# Swaps in a minibinder against Tlp

The target is the small, acid-soluble spore protein Tlp from Bacillaceae.

Target sequence: MQKPNKDDRSNNVERLEQMVENTQQNIQEANETADNTNLTASQKEQIKEKNQHRQESIEQFQIEIQEEKAYREGNDLQ

Starting binder sequence: SEEEEEEEEERRFFLFYQMFVQDVLDDIDLLAQSSSSSSLEEIEEKFEKYFSRFLSIVKSSSFSSTFLDQFLDTFEKVVKRVENR

The predicted pose of the binder on its target:
Amino acid sequence: MQKPNKDDRSNNVERLEQMVENTQQNIQEANETADNTNLTASQKEQIKEKNQHRQESIEQFQIEIQEEKAYREGNDLQ
Amino acid sequence: SEEEEEEEEERRFFLFYQMFVQDVLDDIDLLAQSSSSSSLEEIEEKFEKYFSRFLSIVKSSSFSSTFLDQFLDTFEKVVKRVENR
């Protein structure tokens, strides 16, 4: 074999997992901002809405991770 | 081809990173809008935390300089806004 396997499916999973971890940290930072500053109720509500979108992004990234793993397993079963 | 597959995946991650960057910059802008509750030091501290984590994700990618420029330009505008109140 002249050339190593150029399958980078695991690299995609790693990059997505990094996005999940960093988005979780951003949720934590936004909560600390809401707790530790004198924001208005409207501004705190904006943070809560943003964190809902962040959670949705995490769920989307986790779905993508599962699809990438399933794609690799499906090719192996063929 | 292998090159086409890599280009499409990089474009997909570019969109993920762009959404991530905008999401973070919105938080910083929100903090700056609260002039009575936020000092410049608090804004700088939050920026450094977000920026450091973002750099760890994108430092090896081909578009890291684009997002770095976007971060710094937005942060500079936010700082000027806070200083002018």

All structures and outcomes here are computed, and none has been confirmed by experiment.

## Trial 1: proline in place of Glu2, phenylalanine in place of Arg12

What do these swaps in the binder's first helix do?

Result: They are predicted to weaken binding greatly, leaving no reliable pose. Glu2 has no stable contact, while Arg12 forms a salt bridge with target Glu64 that phenylalanine cannot make. Either swap could be responsible.

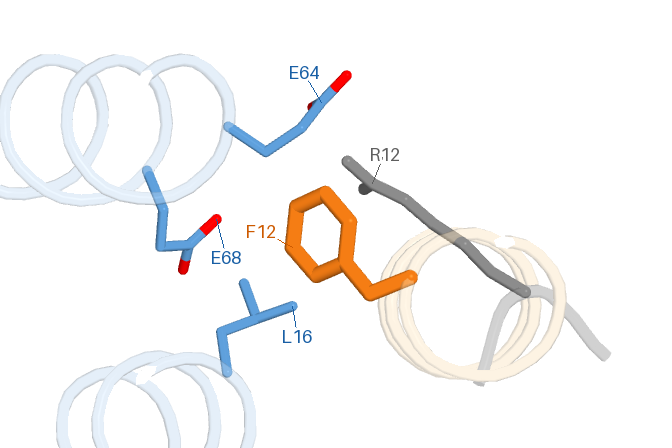
Phenylalanine (orange) in place of Arg12 (gray), with target Leu16, Glu64 and Glu68 (blue). The close-ups each come from a single predicted structure, whose polar contacts are dashed; the description keeps to bonds found in a majority of the models.

## Trial 2: arginine in place of Phe16, isoleucine in place of Leu30

How does this first-helix pair compare with the starting binder?

Result: The pair is predicted to strengthen binding and becomes the current lead. Phe16 lies against target Leu16, Met19 and Phe61; arginine keeps the Met19 contact and adds a salt bridge to Glu64. Ile30, like leucine, touches target Gln43, Gln46 and Ile47. The new charge pair may explain the gain, but neither swap is tested alone.

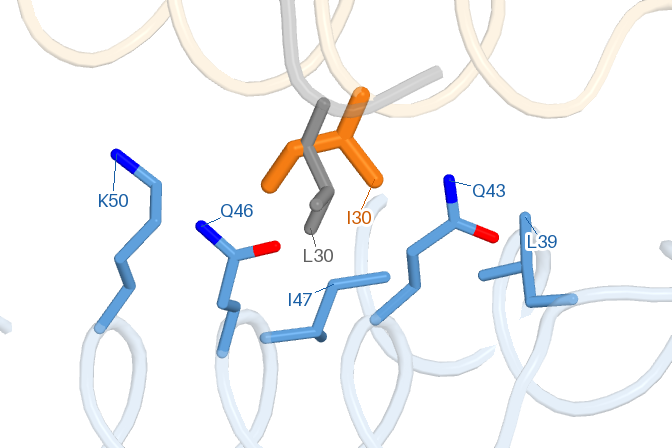
Isoleucine in place of Leu30, with target Gln43, Gln46 and Ile47.

## Trial 3: proline in place of Ile30

What happens with proline late in the binder's first helix?

Result: Binding is predicted to weaken sharply, and no dependable pose emerges. Proline lacks a backbone amide hydrogen, so it probably distorts the helix where Ile30 meets target Gln43, Gln46 and Ile47.

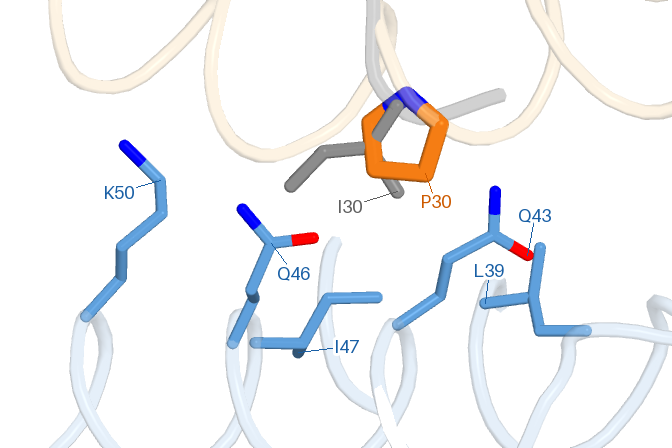
Proline in place of Ile30, overlaid on the earlier pose near target Gln43, Gln46 and Ile47.

## Trial 4: leucine in place of Phe13

How does an aliphatic side chain fare at this first-helix binder position?

Result: It is predicted to weaken binding greatly. Phe13 covers target Asn12, Arg15, Leu16 and Met19, whereas the leucine variant has no credible placement. The smaller side chain may cover too little of this patch.

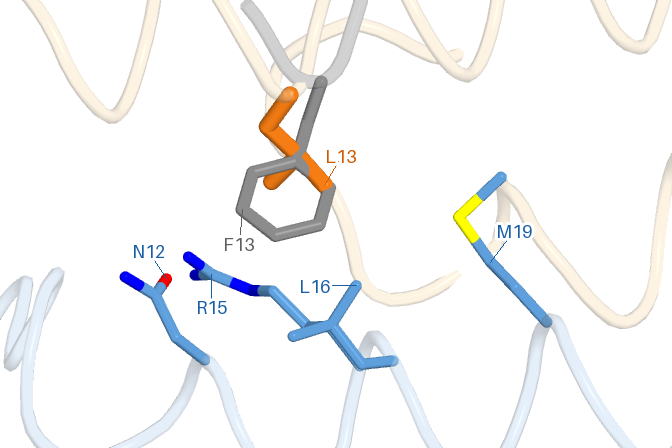
Leucine in place of Phe13, with target Asn12, Arg15, Leu16 and Met19.

## Trial 5: isoleucine in place of Leu68

What does this swap in the binder's third helix do?

Result: Predicted binding is essentially unchanged, and the current lead stays. Neither side chain has a lasting target contact, although hydrogen bonds appear elsewhere, to target Asn12 and Asn22.

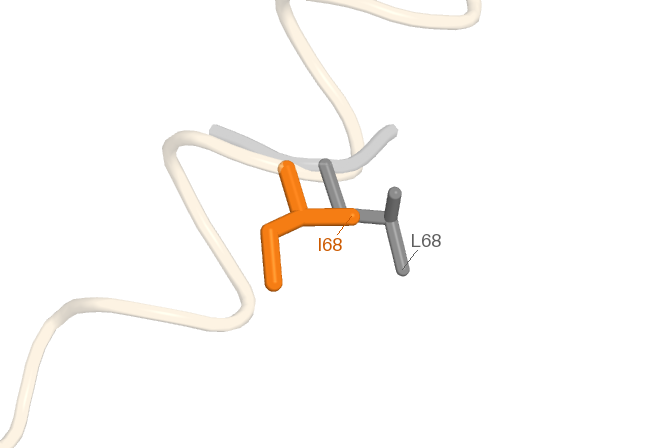
Isoleucine in place of Leu68, with no target residue close enough to draw.

## Trial 6: proline in place of Asp27

How does the binder's first helix respond?

Result: The swap is predicted to weaken binding substantially. Asp27 forms salt bridges with target Lys50 and Arg54; proline instead touches Asn26 in a different pose. Lost charge and a disturbed helix may both contribute.

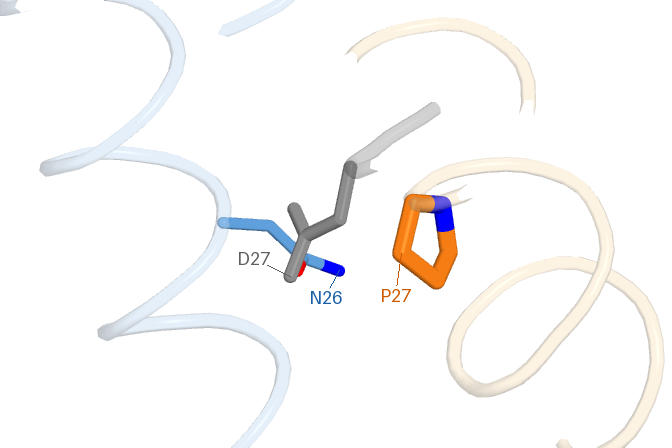
Proline in place of Asp27 near target Asn26, with the old binder overlaid on the new pose.

## Trial 7: isoleucine in place of Leu31, lysine in place of Gln33

What follows from changing the binder's first helix and the adjoining loop?

Result: Predicted binding stays about level, so neither swap is kept. Binder position 31 trades target Thr37 for Thr33, and lysine, like glutamine, only grazes target Gln43. This edge seems tolerant.

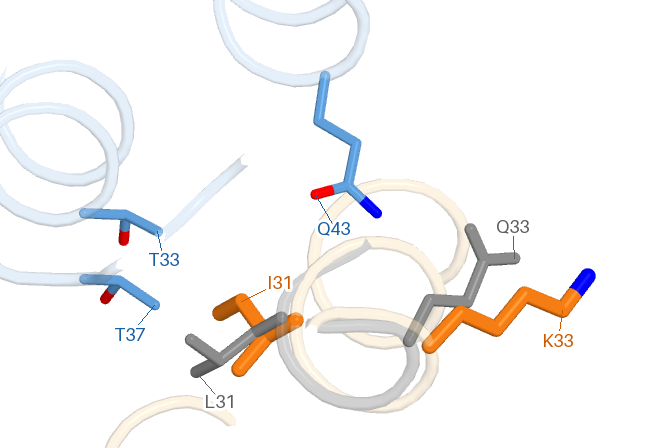
Isoleucine in place of Leu31 and lysine in place of Gln33, with target Thr33, Thr37 and Gln43.

## Trial 8: leucine in place of Asp23

What does removing this charge from the binder's first helix do?

Result: It is predicted to strengthen binding, and the variant becomes the current lead. Aspartate forms salt bridges with target Lys50 and Arg54. Leucine nestles against both and His53, with a backbone hydrogen bond to Arg54. The long carbon stems of lysine and arginine probably offer a nonpolar surface that repays the lost charge pairs.

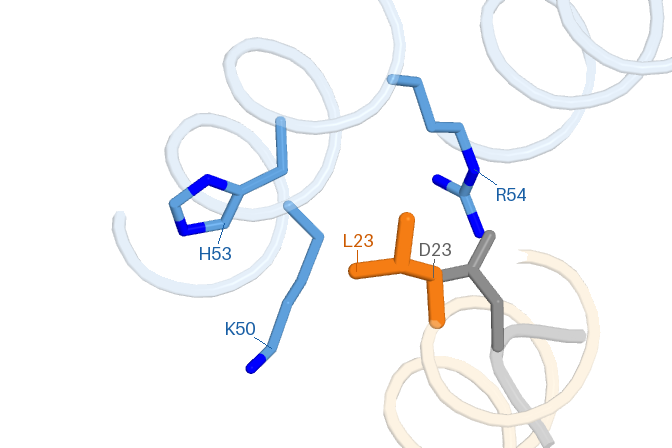
Leucine in place of Asp23, with target Lys50, His53 and Arg54.

## Trial 9: tyrosine in place of Arg53

How does an aromatic ring fare here in the binder's second helix?

Result: Predicted binding weakens severely, with no trustworthy pose. Arg53 hydrogen-bonds to target Gln25 and Asn26 and forms a salt bridge with Glu29. Tyrosine lacks the charge and flexibility that this polar patch seems to favor.

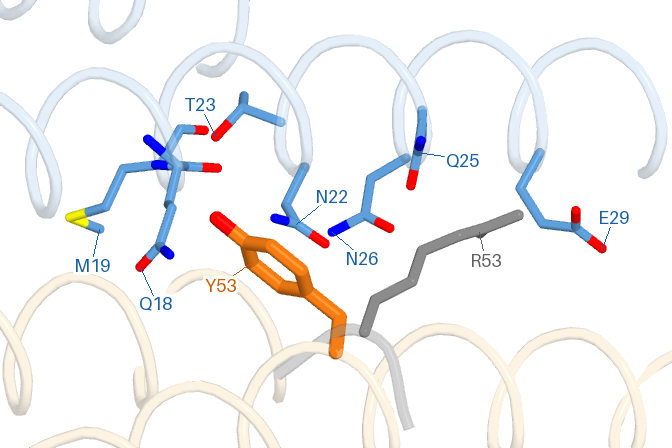
Tyrosine in place of Arg53, overlaid on the earlier pose near target Gln25, Asn26 and Glu29.

## Trial 10: isoleucine in place of Phe20

What does a smaller hydrophobic residue do midway along the binder's first helix?

Result: The swap is predicted to strengthen binding and joins the current lead. Phenylalanine touches target Met19, Asn22 and Thr23; isoleucine touches Met19 and Phe61. The binder's own Met19 now reaches target Ser57 and Phe61, and its Phe13 gains target Met19. Closer nonpolar packing may outweigh the hydrogen bonds lost by binder Tyr17 and Arg53.

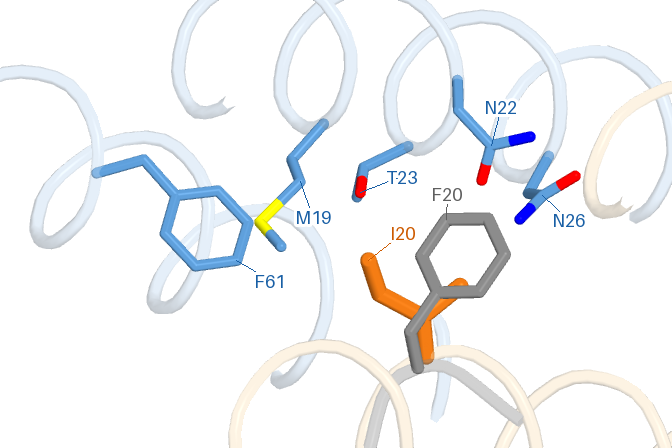
Isoleucine in place of Phe20, with target Met19, Asn22, Thr23 and Phe61.

## Trial 11: alanine in place of Asp27, serine in place of Lys46

What happens when the binder's first and second helices each lose a charge?

Result: Binding is predicted to weaken greatly, and the pose becomes uncertain. Asp27 pairs with target Arg54, while Lys46 pairs with Glu29 and hydrogen-bonds to Thr33. Neither replacement can form a salt bridge, though their separate effects are unknown.

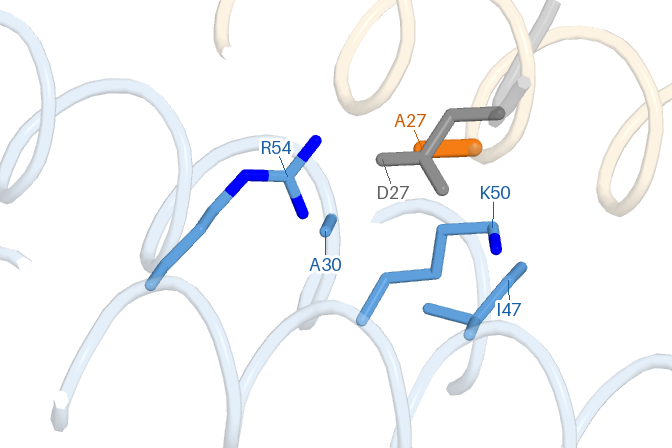
Alanine in place of Asp27, overlaid on the earlier pose near target Lys50 and Arg54.

## Trial 12: serine in place of Glu7

What does this swap early in the binder's first helix do?

Result: It is predicted to weaken binding sharply, leaving no reliable pose. Glu7 has no persistent target contact, so the contacts do not explain this.

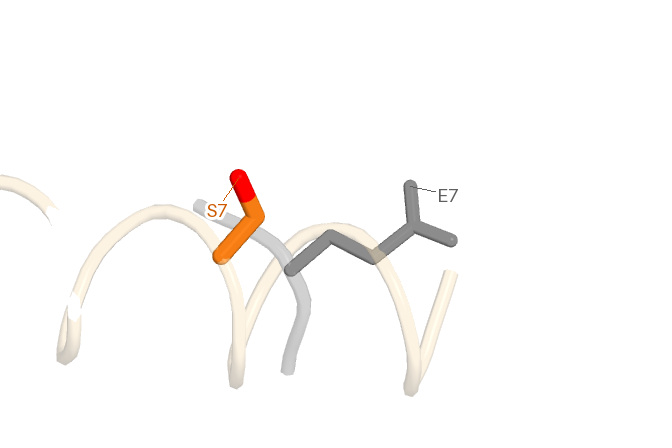
Serine in place of Glu7, overlaid on the earlier pose with no target residue nearby.

## Trial 13: histidine in place of Arg16

How does histidine fare at this first-helix binder position?

Result: Predicted binding weakens greatly, without a convincing pose. Arg16 lies along target Leu16, Met19 and Phe61 and pairs with Glu64. Histidine, short, polar and mostly neutral, may provide neither arginine's charged reach nor the original phenylalanine's nonpolar surface.

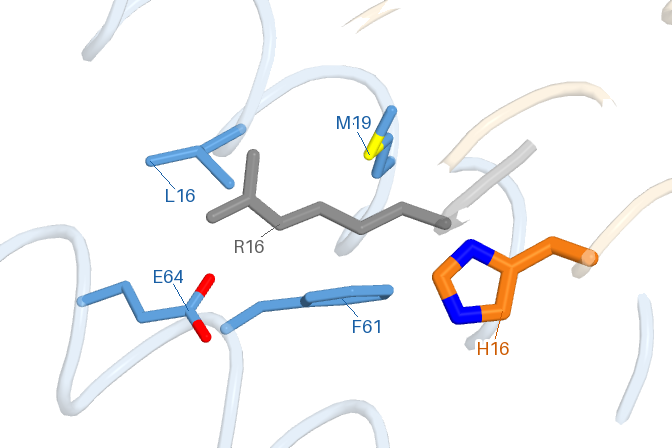
Histidine in place of Arg16, overlaid on the earlier pose near target Leu16, Met19, Phe61 and Glu64.

## Trial 14: tryptophan in place of Phe13, valine in place of Tyr50

What comes of a larger residue in the binder's first helix and a smaller one in its second?

Result: Together they are predicted to weaken binding considerably. Tryptophan gives up target Arg15 and reaches Glu64 and Glu68, while binder Arg16 loses target Leu16 and Met19. Tyr50 rests on target Asn26 and Glu29, but valine only brushes Glu29. Crowding, lost packing or both may be responsible.

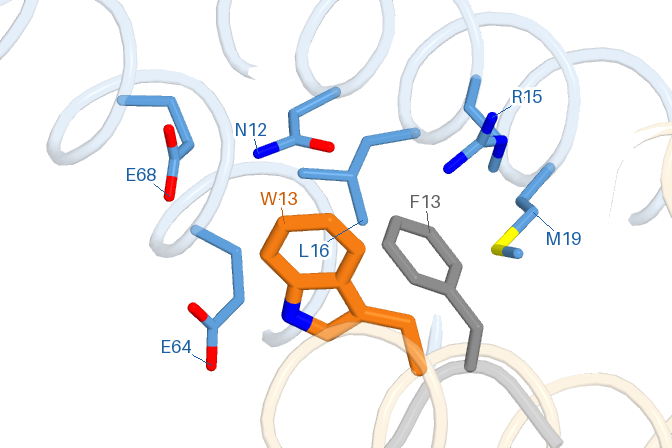
Tryptophan in place of Phe13, with target Arg15, Leu16, Met19, Glu64 and Glu68.

## Trial 15: glutamate in place of Tyr17, phenylalanine in place of Val24

How do these swaps in the binder's first helix fare?

Result: They are predicted to weaken binding severely, with no settled pose. Glutamate puts a charge where Tyr17 covers target Met19. Phenylalanine adds bulk where Val24 lightly touches target Asn26 and Arg54. Either could disrupt the fit.

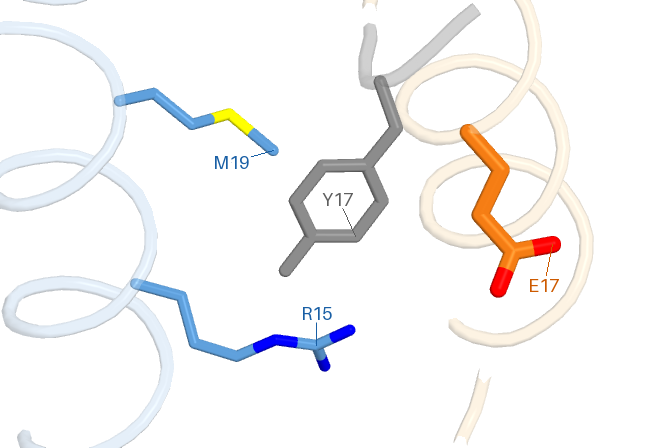
Glutamate in place of Tyr17, overlaid on the earlier pose near target Arg15 and Met19.

## Trial 16: serine in place of Glu9, phenylalanine in place of Ser61

What do these swaps in the binder's first helix and a later loop do?

Result: Binding is predicted to weaken greatly. Serine loses Glu9's hydrogen bond to target Asn12. Ser61 has no stable contact, but phenylalanine reaches target Arg15 and Met19. Meanwhile, binder Glu10 loses its salt bridge to Arg15, and Phe13 and Arg16 lose target Met19. The new ring may displace existing contacts, though its effect is not isolated.

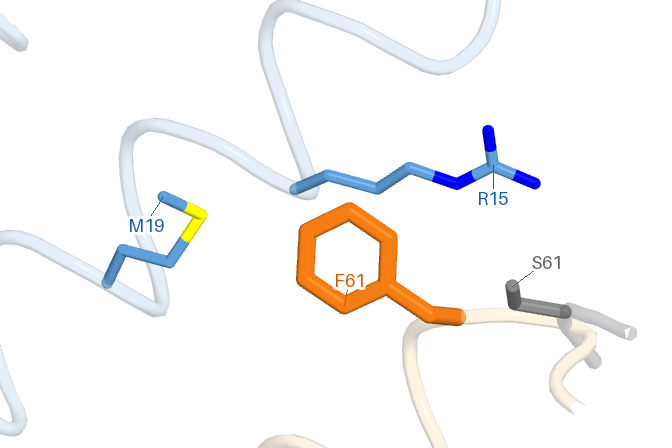
Phenylalanine in place of Ser61 near target Arg15 and Met19, with the old binder overlaid on the new pose.

## Trial 17: isoleucine in place of Arg53, serine in place of Ile57

How does the binder's second helix respond to this pair?

Result: Predicted binding weakens sharply, and no reliable pose remains. Isoleucine cannot keep Arg53's salt bridge to target Glu29, and serine offers little of Ile57's surface against target Gln18, Met19 and Asn22. Both losses may matter.

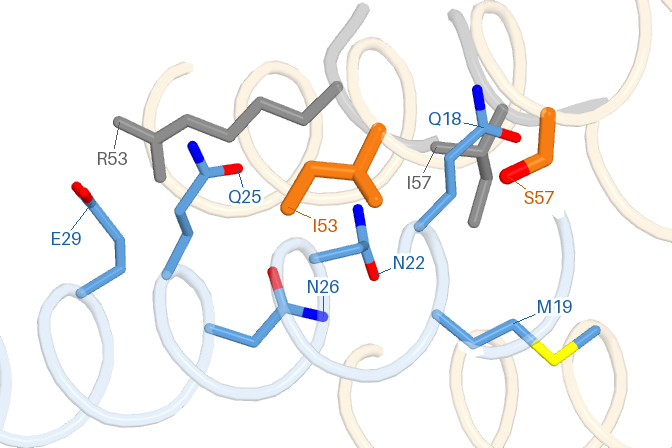
Isoleucine in place of Arg53 and serine in place of Ile57, with target Gln18, Met19, Asn22 and Glu29.

## Trial 18: leucine in place of Phe13, phenylalanine in place of Ser61

What happens when the binder loses a first-helix ring and gains one in a loop?

Result: The pair is predicted to weaken binding greatly, leaving the pose unresolved. Phe13 covers target Asn12, Arg15, Leu16 and Met19, while Ser61 has no lasting contact. Leucine alone fares similarly in trial 4, and the added ring brings no rescue.

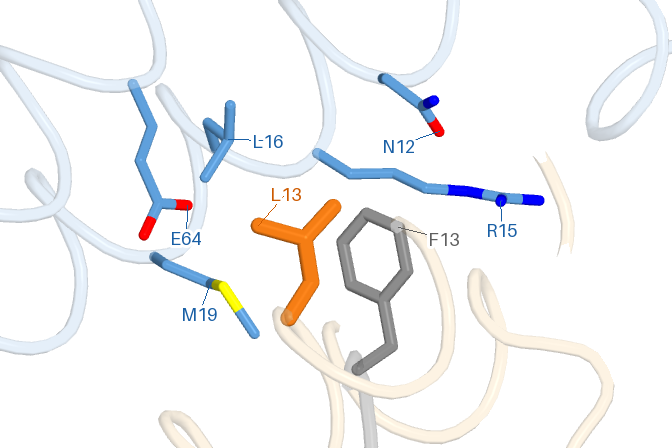
Leucine in place of Phe13, with target Asn12, Arg15, Leu16 and Met19.

## The overall best design

The lead from trial 10 carries Arg16, Ile20, Leu23 and Ile30. It has a confidently modelled interface and is predicted to bind far more strongly than the starting design.

Final binder sequence: SEEEEEEEEERRFFLRYQMIVQLVLDDIDILAQSSSSSSLEEIEEKFEKYFSRFLSIVKSSSFSSTFLDQFLDTFEKVVKRVENR

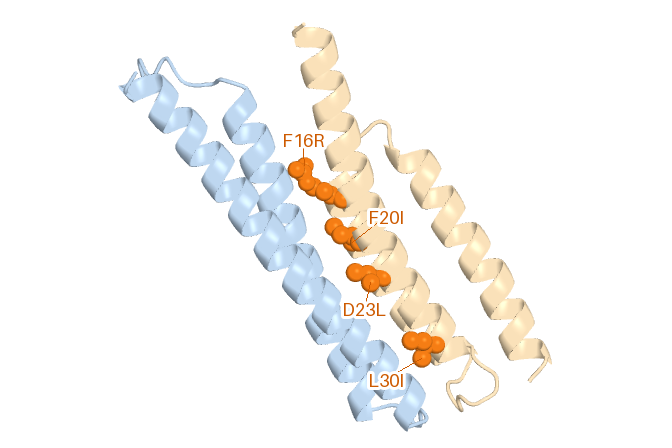
The final complex, with the target pale blue, the binder pale orange and the changed side chains as orange spheres.

## What this target wants

The predictions favor nonpolar cover around target Leu16, Met19 and Phe61: phenylalanine at binder position 13 and compact isoleucine at 20, supported by the binder's Tyr17, Met19 and Ile57. Binder Arg16 combines packing here with a salt bridge to target Glu64.

Farther along, they favor leucine over aspartate at binder position 23, against target Lys50, His53 and Arg54, with binder Asp26 and Asp27 supplying the charge pairs. A branched hydrophobic residue at 30 suits target Ile47. On the second helix, binder Lys46, Lys49 and Arg53 surround target Glu29, with Tyr50 packed alongside.

The predictions argue against proline in the first helix, leucine at 13, histidine at 16 and removing the charge at 53. Even a residue without target contacts, such as binder Glu7, cannot be assumed free to change.